Side-chain swaps in a nanobody against an enoyl-CoA hydratase/isomerase family protein

The target is an enoyl-CoA hydratase/isomerase family protein from Alphaproteobacteria.

Target sequence: MTAKRVLSEHRTLPSGRLVADILLHAATRCNSLEPQILGELQTAFADALSAKAAFVTLTGDGRHFSTGGDVEAFHEAGDRYGYAERLVGQLQAIVGGMLASNAIIVAAAQGATTGGSAGLLFAADLVIMSEDAFLQPYYAEVGFAPDGGWCALLPERIGAGRALAVQLENRRIPARDALAFGIANRIVPADQLQSALAETVERLDADHVVDAMIAAKRLVWDEGRLDQIANRLAAEHAAFCAEIVKPGTERGMARFLSAL

Starting nanobody, numbered sequentially along the chain: QVQLVESGGGLVQAGGSLRLSCAASGLTFSRYNFGWFRQAPGKEREFVAAIFWDDFTYYADSVKGRFTISRDNSKNTQYLQMNSLKPEDTAVYYCAAQRLYNIVDPERYRYWGQGTQVTVSS

Predicted complex (target, then binder):
């Protein structure tokens, strides 16, 4: 029996409304995305929404929020297509579910959020980043097609031109740029990240009408827009699976791993 | 035109088993998530089980360990195997489909079947 890689606790605000606190709990692996952590994350979100949580918080323990898919796991997989199909599909389901949920999702991220892990921030409703935090795709360096919403979601926030340039240049997006671009909503010192997250949820609940906030989320992510996002995520999934089996991608993975 | 058609309901004694089927047409079956909901007389429709297109499954606590959801993409059909049935499982069972939405919220399911009656006698 393997140890859990996602922890989830539910708590009640003074208003009586429920918060589900979801923690990526694999710091020794930099919260890298693999089938167990993604399956446990799917369950944690399903549990939160089944319990009618008004708020969901998403955090990661350790130095980094999450460093994306494990390149070594892809390289060493006996069936790379099947592994990619499963992993990218799990992430796509989580990202789509976050956008469609009737809860306000607040994420807090420190250190690196790379590759597909950035999708967890793109799909969150509010994002708090520590000063040291950054986003970076890495797909072009390794030879992967993008996943996680880098092409499906990020253009909604920063425009198609900037989103494409980020992919082509493997551009690092530090917290200050994420704030300026509207990817992040607040930046705090790393040692204040947890308290800022708690404060944000408490003030939203105290100062605003939760049903009105959820109504706004439903208007932004209406059925037509969600259908378009589903098609774009499916296109990312298909492209990732097609590229992962190519010789160029094999060489890219090998080169990335050999550079230590 | 999307259609979902349930079958396999009926009358069964407590402790017995039934297998429900939900045949889907008019959609790309392998890209949809499917669920089962149930509604007993005088009660709200409640979530029973769901299966994502990536084979992730999720169950209501009341049915965990007794019910199993599965899918067969080659037949465009999903199934609910119900074992160790109890009188409180008596309800109309509905299958439903959705693409990217949360699996437990009936408001997120776009397509619904007409329902099939399951009755569990003491």
């Amino acid at each position: 029996m393997t140890a859990k890689r996602v922890l989830s606790e539910h708590r009640t605000l003074p208003s009586g409304r429920l918060v589900a606190d979801i923690l990526l709990h694999a710091a020794t692996r930099c919260n890298s995305l693999e089938p167990q952590i993604l399956g446990e994350l799917q369950t944690a979100f399903a549990d939160a929404l089944s319990a009618k949580a008004a708020f969901v918080t998403l955090t990661g323990d350790g130095r980094h929020f999450s460093t994306g898919g494990d390149v070594e796991a892809f390289h060493e997989a006996g069936d790379r297509y099947g592994y990619a199909e499963r992993l990218v599909g799990q992430l796509q389901a989580i990202v789509g579910g976050m956008l469609a949920s009737n809860a306000i999702i607040v994420a807090a991220a420190q250190g690196a959020t790379t590759g597909g892990s950035a999708g967890l921030l793109f799909a969150a409703d509010l994002v708090i980043m520590s000063e040291d935090a950054f986003l970076q795709p890495y797909y072009a360096e390794v030879g992967f097609a993008p996943d996680g919403g880098w092409c499906a979601l990020l253009p909604e926030r920063i425009g198609a031109g900037r989103a494409l340039a980020v992919q082509l240049e493997n551009r690092r997006i530090p917290a200050r740029d994420a704030l300026a671009f509207g990817i992040a909503n607040r930046i705090v010192p790393a040692d204040q990240l947890q308290s800022a997250l708690a404060e944000t949820v408490e003030r939203l609940d105290a100062d605003h009408v939760v049903d009105a906030m959820i109504a706004a989320k439903r208007l932004v992510w209406d059925e037509g827009r969600l259908d378009q996002i589903a098609n774009r995520l499916a296109a990312e999934h298909a492209a990732f699976c097609a590229e992962i089996v190519k010789p160029g991608t094999e060489r890219g993975m090998a080169r990335f791993l050999s550079a230590l | 035109q999307v259609q979902l058609v349930e079958s396999g309901g009926g009358l069964v004694q407590a402790g017995g088993s039934l297998r429900l089927s939900c045949a889907a047409s008019g959609l790309t079956f392998s890209r949809y998530n499917f669920g089962w909901f149930r509604q007993a007389p005088g009660k709200e429709r409640e979530f029973v089980a769901a299966i994502f297109w990536d084979d992730f499954t999720y169950y209501a606590d009341s049915v965990k360990g007794r019910f199993t959801i599965s899918r067969d993409n080659s037949k465009n059909t999903q199934y609910l195997q119900m074992n160790s049935l109890k009188p409180e499982d008596t309800a109309v069972y509905y299958c439903a489909a959705q693409r990217l939405y949360n699996i437990v919220d009936p408001e997120r399911y776009r397509y619904w079947g007409q329902g099939t009656q399951v009755t569990v006698s003491s």

All structures and binding outcomes here come from computed models of the complex, not from measurements.

Trial 1 makes Y101F/V104N/R108L in the starting nanobody, and predicted engagement of the target wanes. Beforehand, these CDR3 residues cover several target positions: Y101 lies against A100 and L226, V104 against L49 and S50, and R108 hydrogen-bonds to the backbone of A100. The variant cannot be placed reliably. A polar asparagine may suit the target's L49 poorly, but no single swap can be blamed.

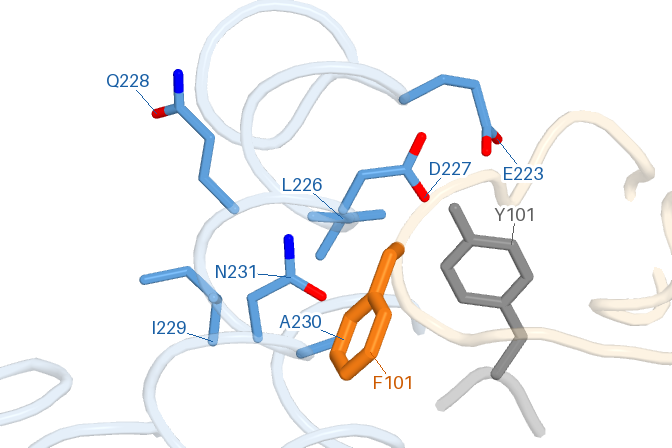
Y101F overlaid on the earlier pose near target L226, I229 and A230, with the old side chain gray, the new one orange and target residues blue. These views use one predicted model apiece and draw its polar contacts as dashes; the text goes by what most predictions agree on, which may be fewer bonds.

Trial 2 is R108G, which is predicted to bind about as tightly as the current lead, still the starting design. Glycine gives up the hydrogen bond and packing with target A100 and makes no lasting contact. It also removes a positive charge from beside target R218, so loss and relief may cancel. The swap is not kept.

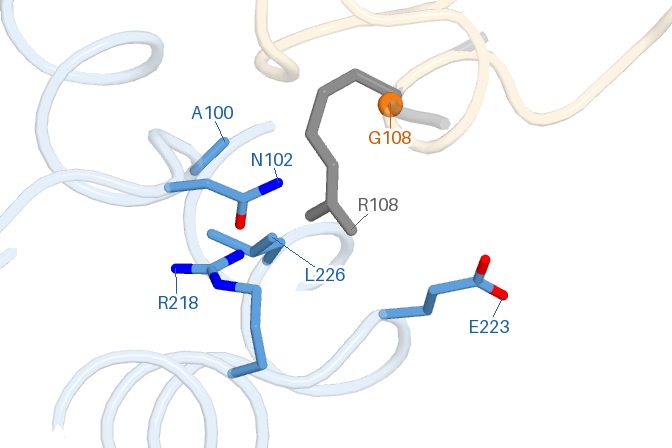
R108G with target A100, R218 and E223.

Given F56L in trial 3, the variant is expected to fall short of the current lead in binding. F56, in CDR2, rests on Q42 and T43 of a target helix, and with leucine the model finds no dependable binding position. Both side chains are hydrophobic, which suggests that the ring's size or flat face matters here.

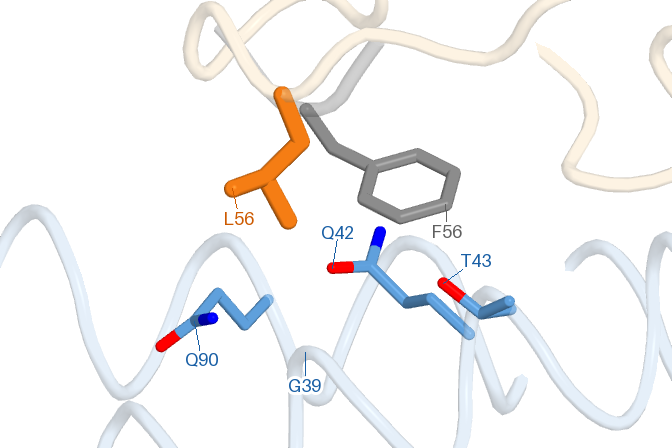
F56L overlaid on the earlier pose, with target G39, Q42, T43 and Q90.

If F52L/L100M/Y101W is made, as in trial 4, binding is likely to be poorer. In the current lead, F52 touches target A93, while L100 fits against target G96, I229 and A230 and forms a backbone hydrogen bond with G97. Reshaping both while enlarging the neighboring Y101 may spoil a close fit, though the variant's placement is too uncertain to tell.

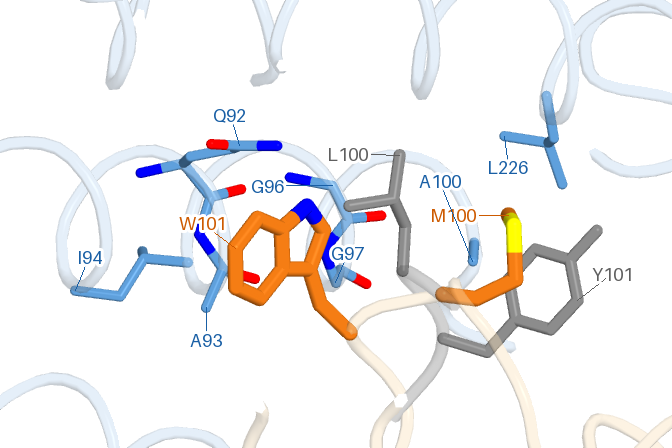
L100M and Y101W overlaid on the earlier pose, with target G96, G97, A100 and L226.

In trial 5, the R31S variant, the modelled interaction with the target weakens. R31, in CDR1, only grazes target A234 and H237, and the serine variant has no trustworthy pose. Such light contacts do not explain the loss.

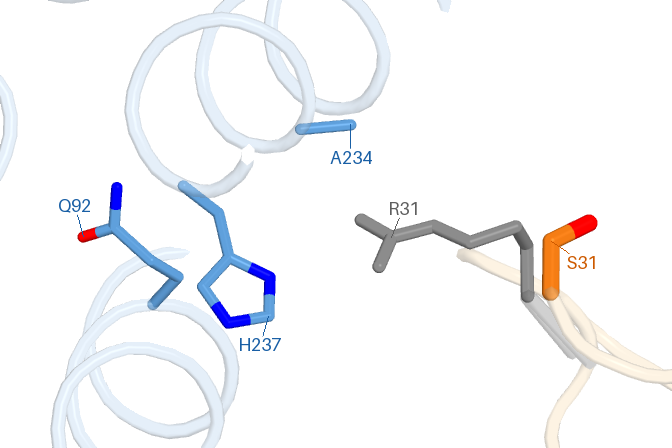
R31S with target Q92, A234 and H237.

Trial 6 brings R31M/L100R/V104L, and computed engagement of the target declines. The variant's contacts cannot be read with confidence. L100R would put a charge against the nonpolar patch at target G96, I229 and A230, a plausible cost, but losing R31 or adding bulk near target L49 and S50 could also contribute.

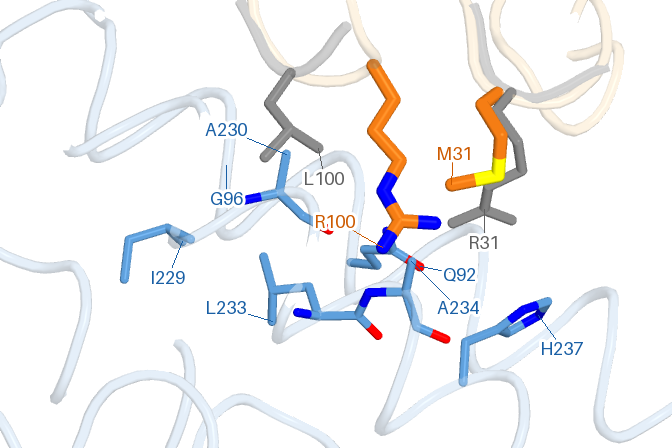
L100R and R31M overlaid on the earlier pose, with target G96, I229, A230, A234 and H237.

Trial 7, R31L/F52L/Y101F, is predicted to bind less tightly than the current lead. It removes the ring that meets target A93, the hydroxyl of the tyrosine beside target A100 and L226, and the CDR1 arginine. No clear binding mode emerges, and the three effects cannot be separated.

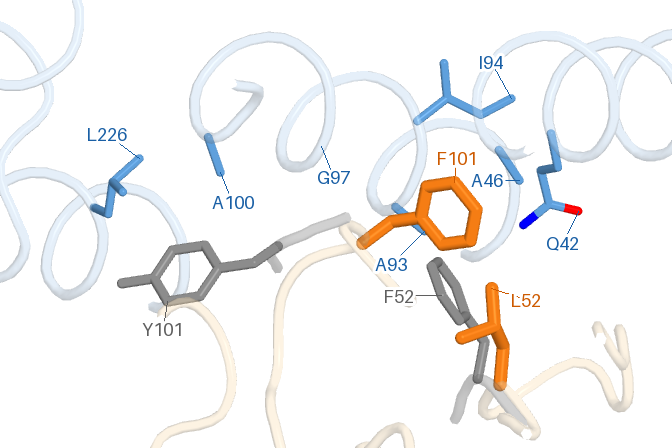
Y101F and F52L with target A93, G97, A100 and L226.

Given I103P in trial 8, the variant is expected to surpass the current lead in binding by a wide margin. Proline sits against target A46 just as isoleucine does, but its neighbors shift: the nanobody's L100 gains target L226, and Y101 moves from target A100 and L226 to A93. Because proline restricts the backbone, it may hold CDR3 in a shape that fits better. This variant becomes the current lead.

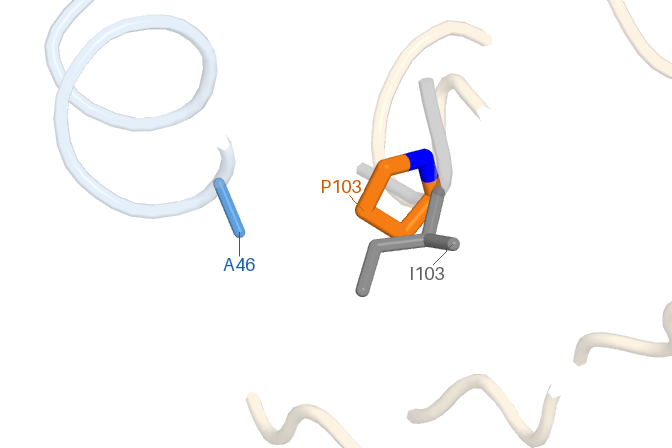
I103P beside target A46.

If Y101I is added in trial 9, binding is likely to be much poorer. In the current lead, Y101 lies against target A93 and G96, and the isoleucine variant has no well-defined placement. A flat ring may cover these small residues better than a branched side chain does, at least with the surrounding nanobody residues as they stand.

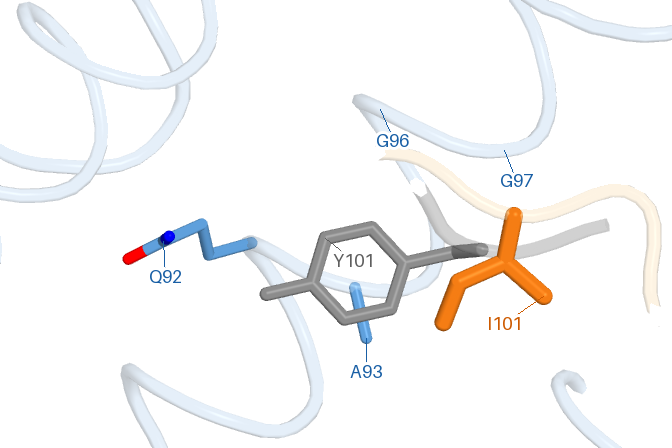
Y101I with target Q92, A93, G96 and G97.

In trial 10, the Y58I/R108Y/R110Y variant, the predicted interaction is greatly weakened. The current lead's Y58 lies on target A46 and hydrogen-bonds to D47, while its R108 and R110 form salt bridges with target E223 and D227, respectively. The replacements cannot reproduce those bonds, and the pose becomes uncertain. Their combined loss is a probable cause.

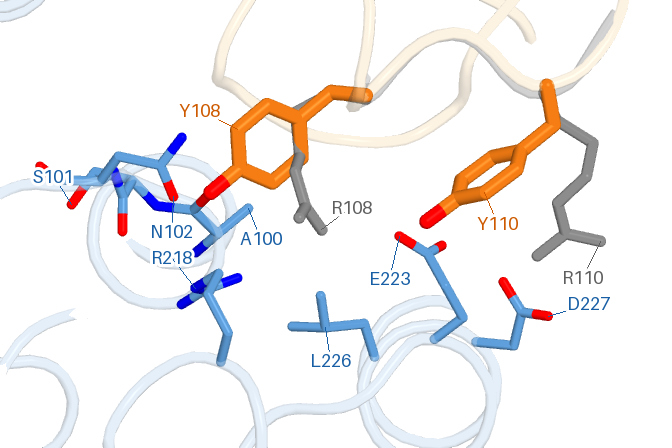
R108Y and R110Y overlaid on the earlier pose, with target R218, E223 and D227.

Trial 11 makes R31S/Y101K/R108Y, and modelled engagement falls sharply. The swaps remove the salt bridge to target E223, replace the ring on target A93 and G96 with a charged chain, and repeat R31S, which is unfavorable alone in the starting design. Any of these may contribute, as the model does not settle on an interface.

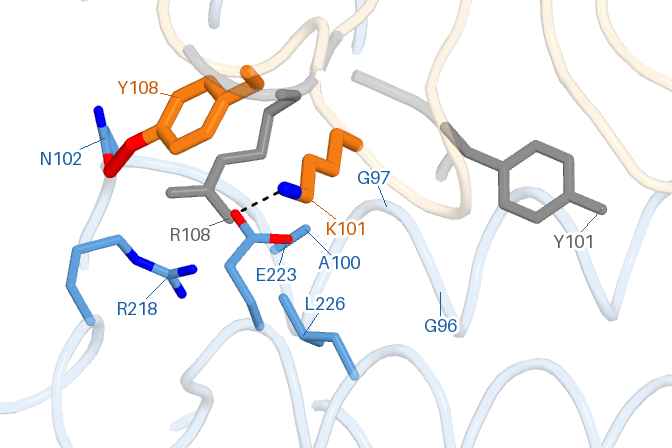
R108Y and Y101K with target G96, A100, R218 and E223.

Trial 12, D54N/Y101I/N102D, is predicted to bind more tightly than the current lead. Nanobody position 54 trades a hydrogen bond to target Q42 for packing against G89. I101 only brushes target G97 and A100, and D102 keeps the asparagine's contact with target L49. Since Y101I alone is strongly unfavorable, one or both companion swaps apparently compensate, though the contacts do not show how. All three are carried forward with I103P.

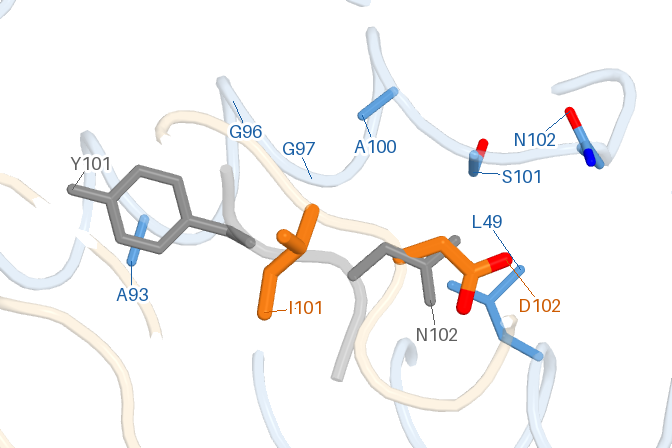
Nanobody swaps Y101I and N102D with target L49, G97, A100 and S101.

If P103W is made, as in trial 13, binding is likely to be far poorer. The proline now touches target A46 and L49 only lightly. Tryptophan presses against target L49 and G97, but the nanobody's R99 loses a hydrogen bond to the backbone of target A230. Added bulk or lost rigidity may disturb the loop, outweighing the extra packing. Proline stays.

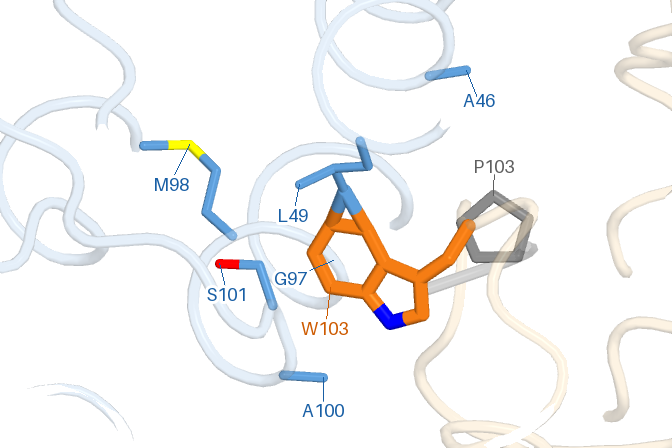
P103W with target A46, L49 and G97.

In trial 14, the F52Y/W53Y/N54R variant, the computed interaction is much weaker. In the current lead, this CDR2 stretch holds F52 on target A93, W53 on target G89, Q92 and H237, and N54 on target G89. A new hydroxyl and a long charged chain may be hard to fit so close to the helix, but without a reliable pose that remains a guess.

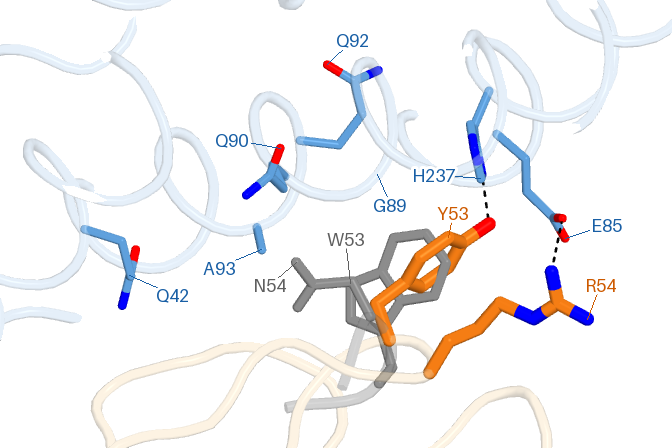
W53Y and N54R with target G89, Q92, A93 and H237.

Trial 15 makes W53A, and predicted engagement of the target intensifies. Alanine gives up the tryptophan's contacts with target G89, Q92 and H237 and forms no stable ones of its own, while the nanobody's R31 loses its packing against target A234. The contacts do not account for the gain, although removing a bulky ring might let the rest of the interface settle. The swap is kept.

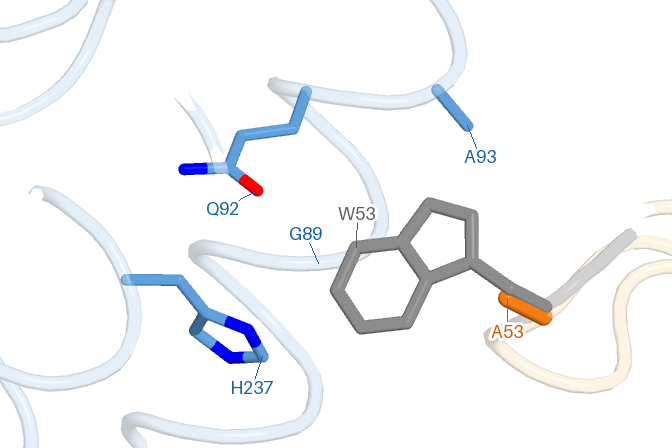
W53A with target G89, Q92, A93 and H237.

The best design overall is W53A/D54N/Y101I/N102D/I103P, which is predicted to bind far better than the starting nanobody.

Final sequence: QVQLVESGGGLVQAGGSLRLSCAASGLTFSRYNFGWFRQAPGKEREFVAAIFANDFTYYADSVKGRFTISRDNSKNTQYLQMNSLKPEDTAVYYCAAQRLIDPVDPERYRYWGQGTQVTVSS

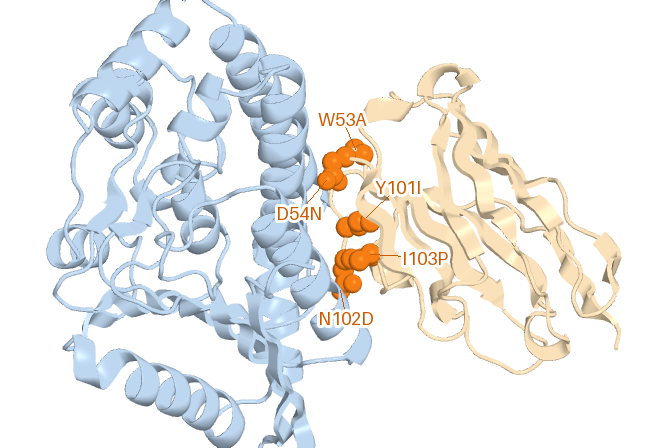
The whole final complex, with the target pale blue, the nanobody pale orange and side chains that differ from the start as orange spheres.

For this target, the predictions favor hydrophobic packing on its helices, supported by polar contacts. In CDR2 they favor aromatics: F52 on target A93, F56 on Q42 and T43, and Y58 on A46, D47 and S50, with a hydrogen bond to D47. Of these, only F56 is tested alone. In CDR3, the nonpolar L100 covers target G96, L226, I229 and A230, while D102 and V104 meet target L49. The nanobody's R99 and D105 hydrogen-bond to target N231 and N102, respectively, and its positive R110 pairs with target E223 and D227.

The clearest predicted preference is for proline at nanobody position 103, probably for loop shape. Alanine is favored over tryptophan at 53, and isoleucine at 101 is favored only as tested alongside N54 and D102. R108 is dispensable in the starting design. The predictions argue against leucine at 56, serine at 31, tryptophan at 103 and replacing Y58, R108 and R110 together. On weaker evidence from combined swaps, they also discourage a positive charge at 100 or 101.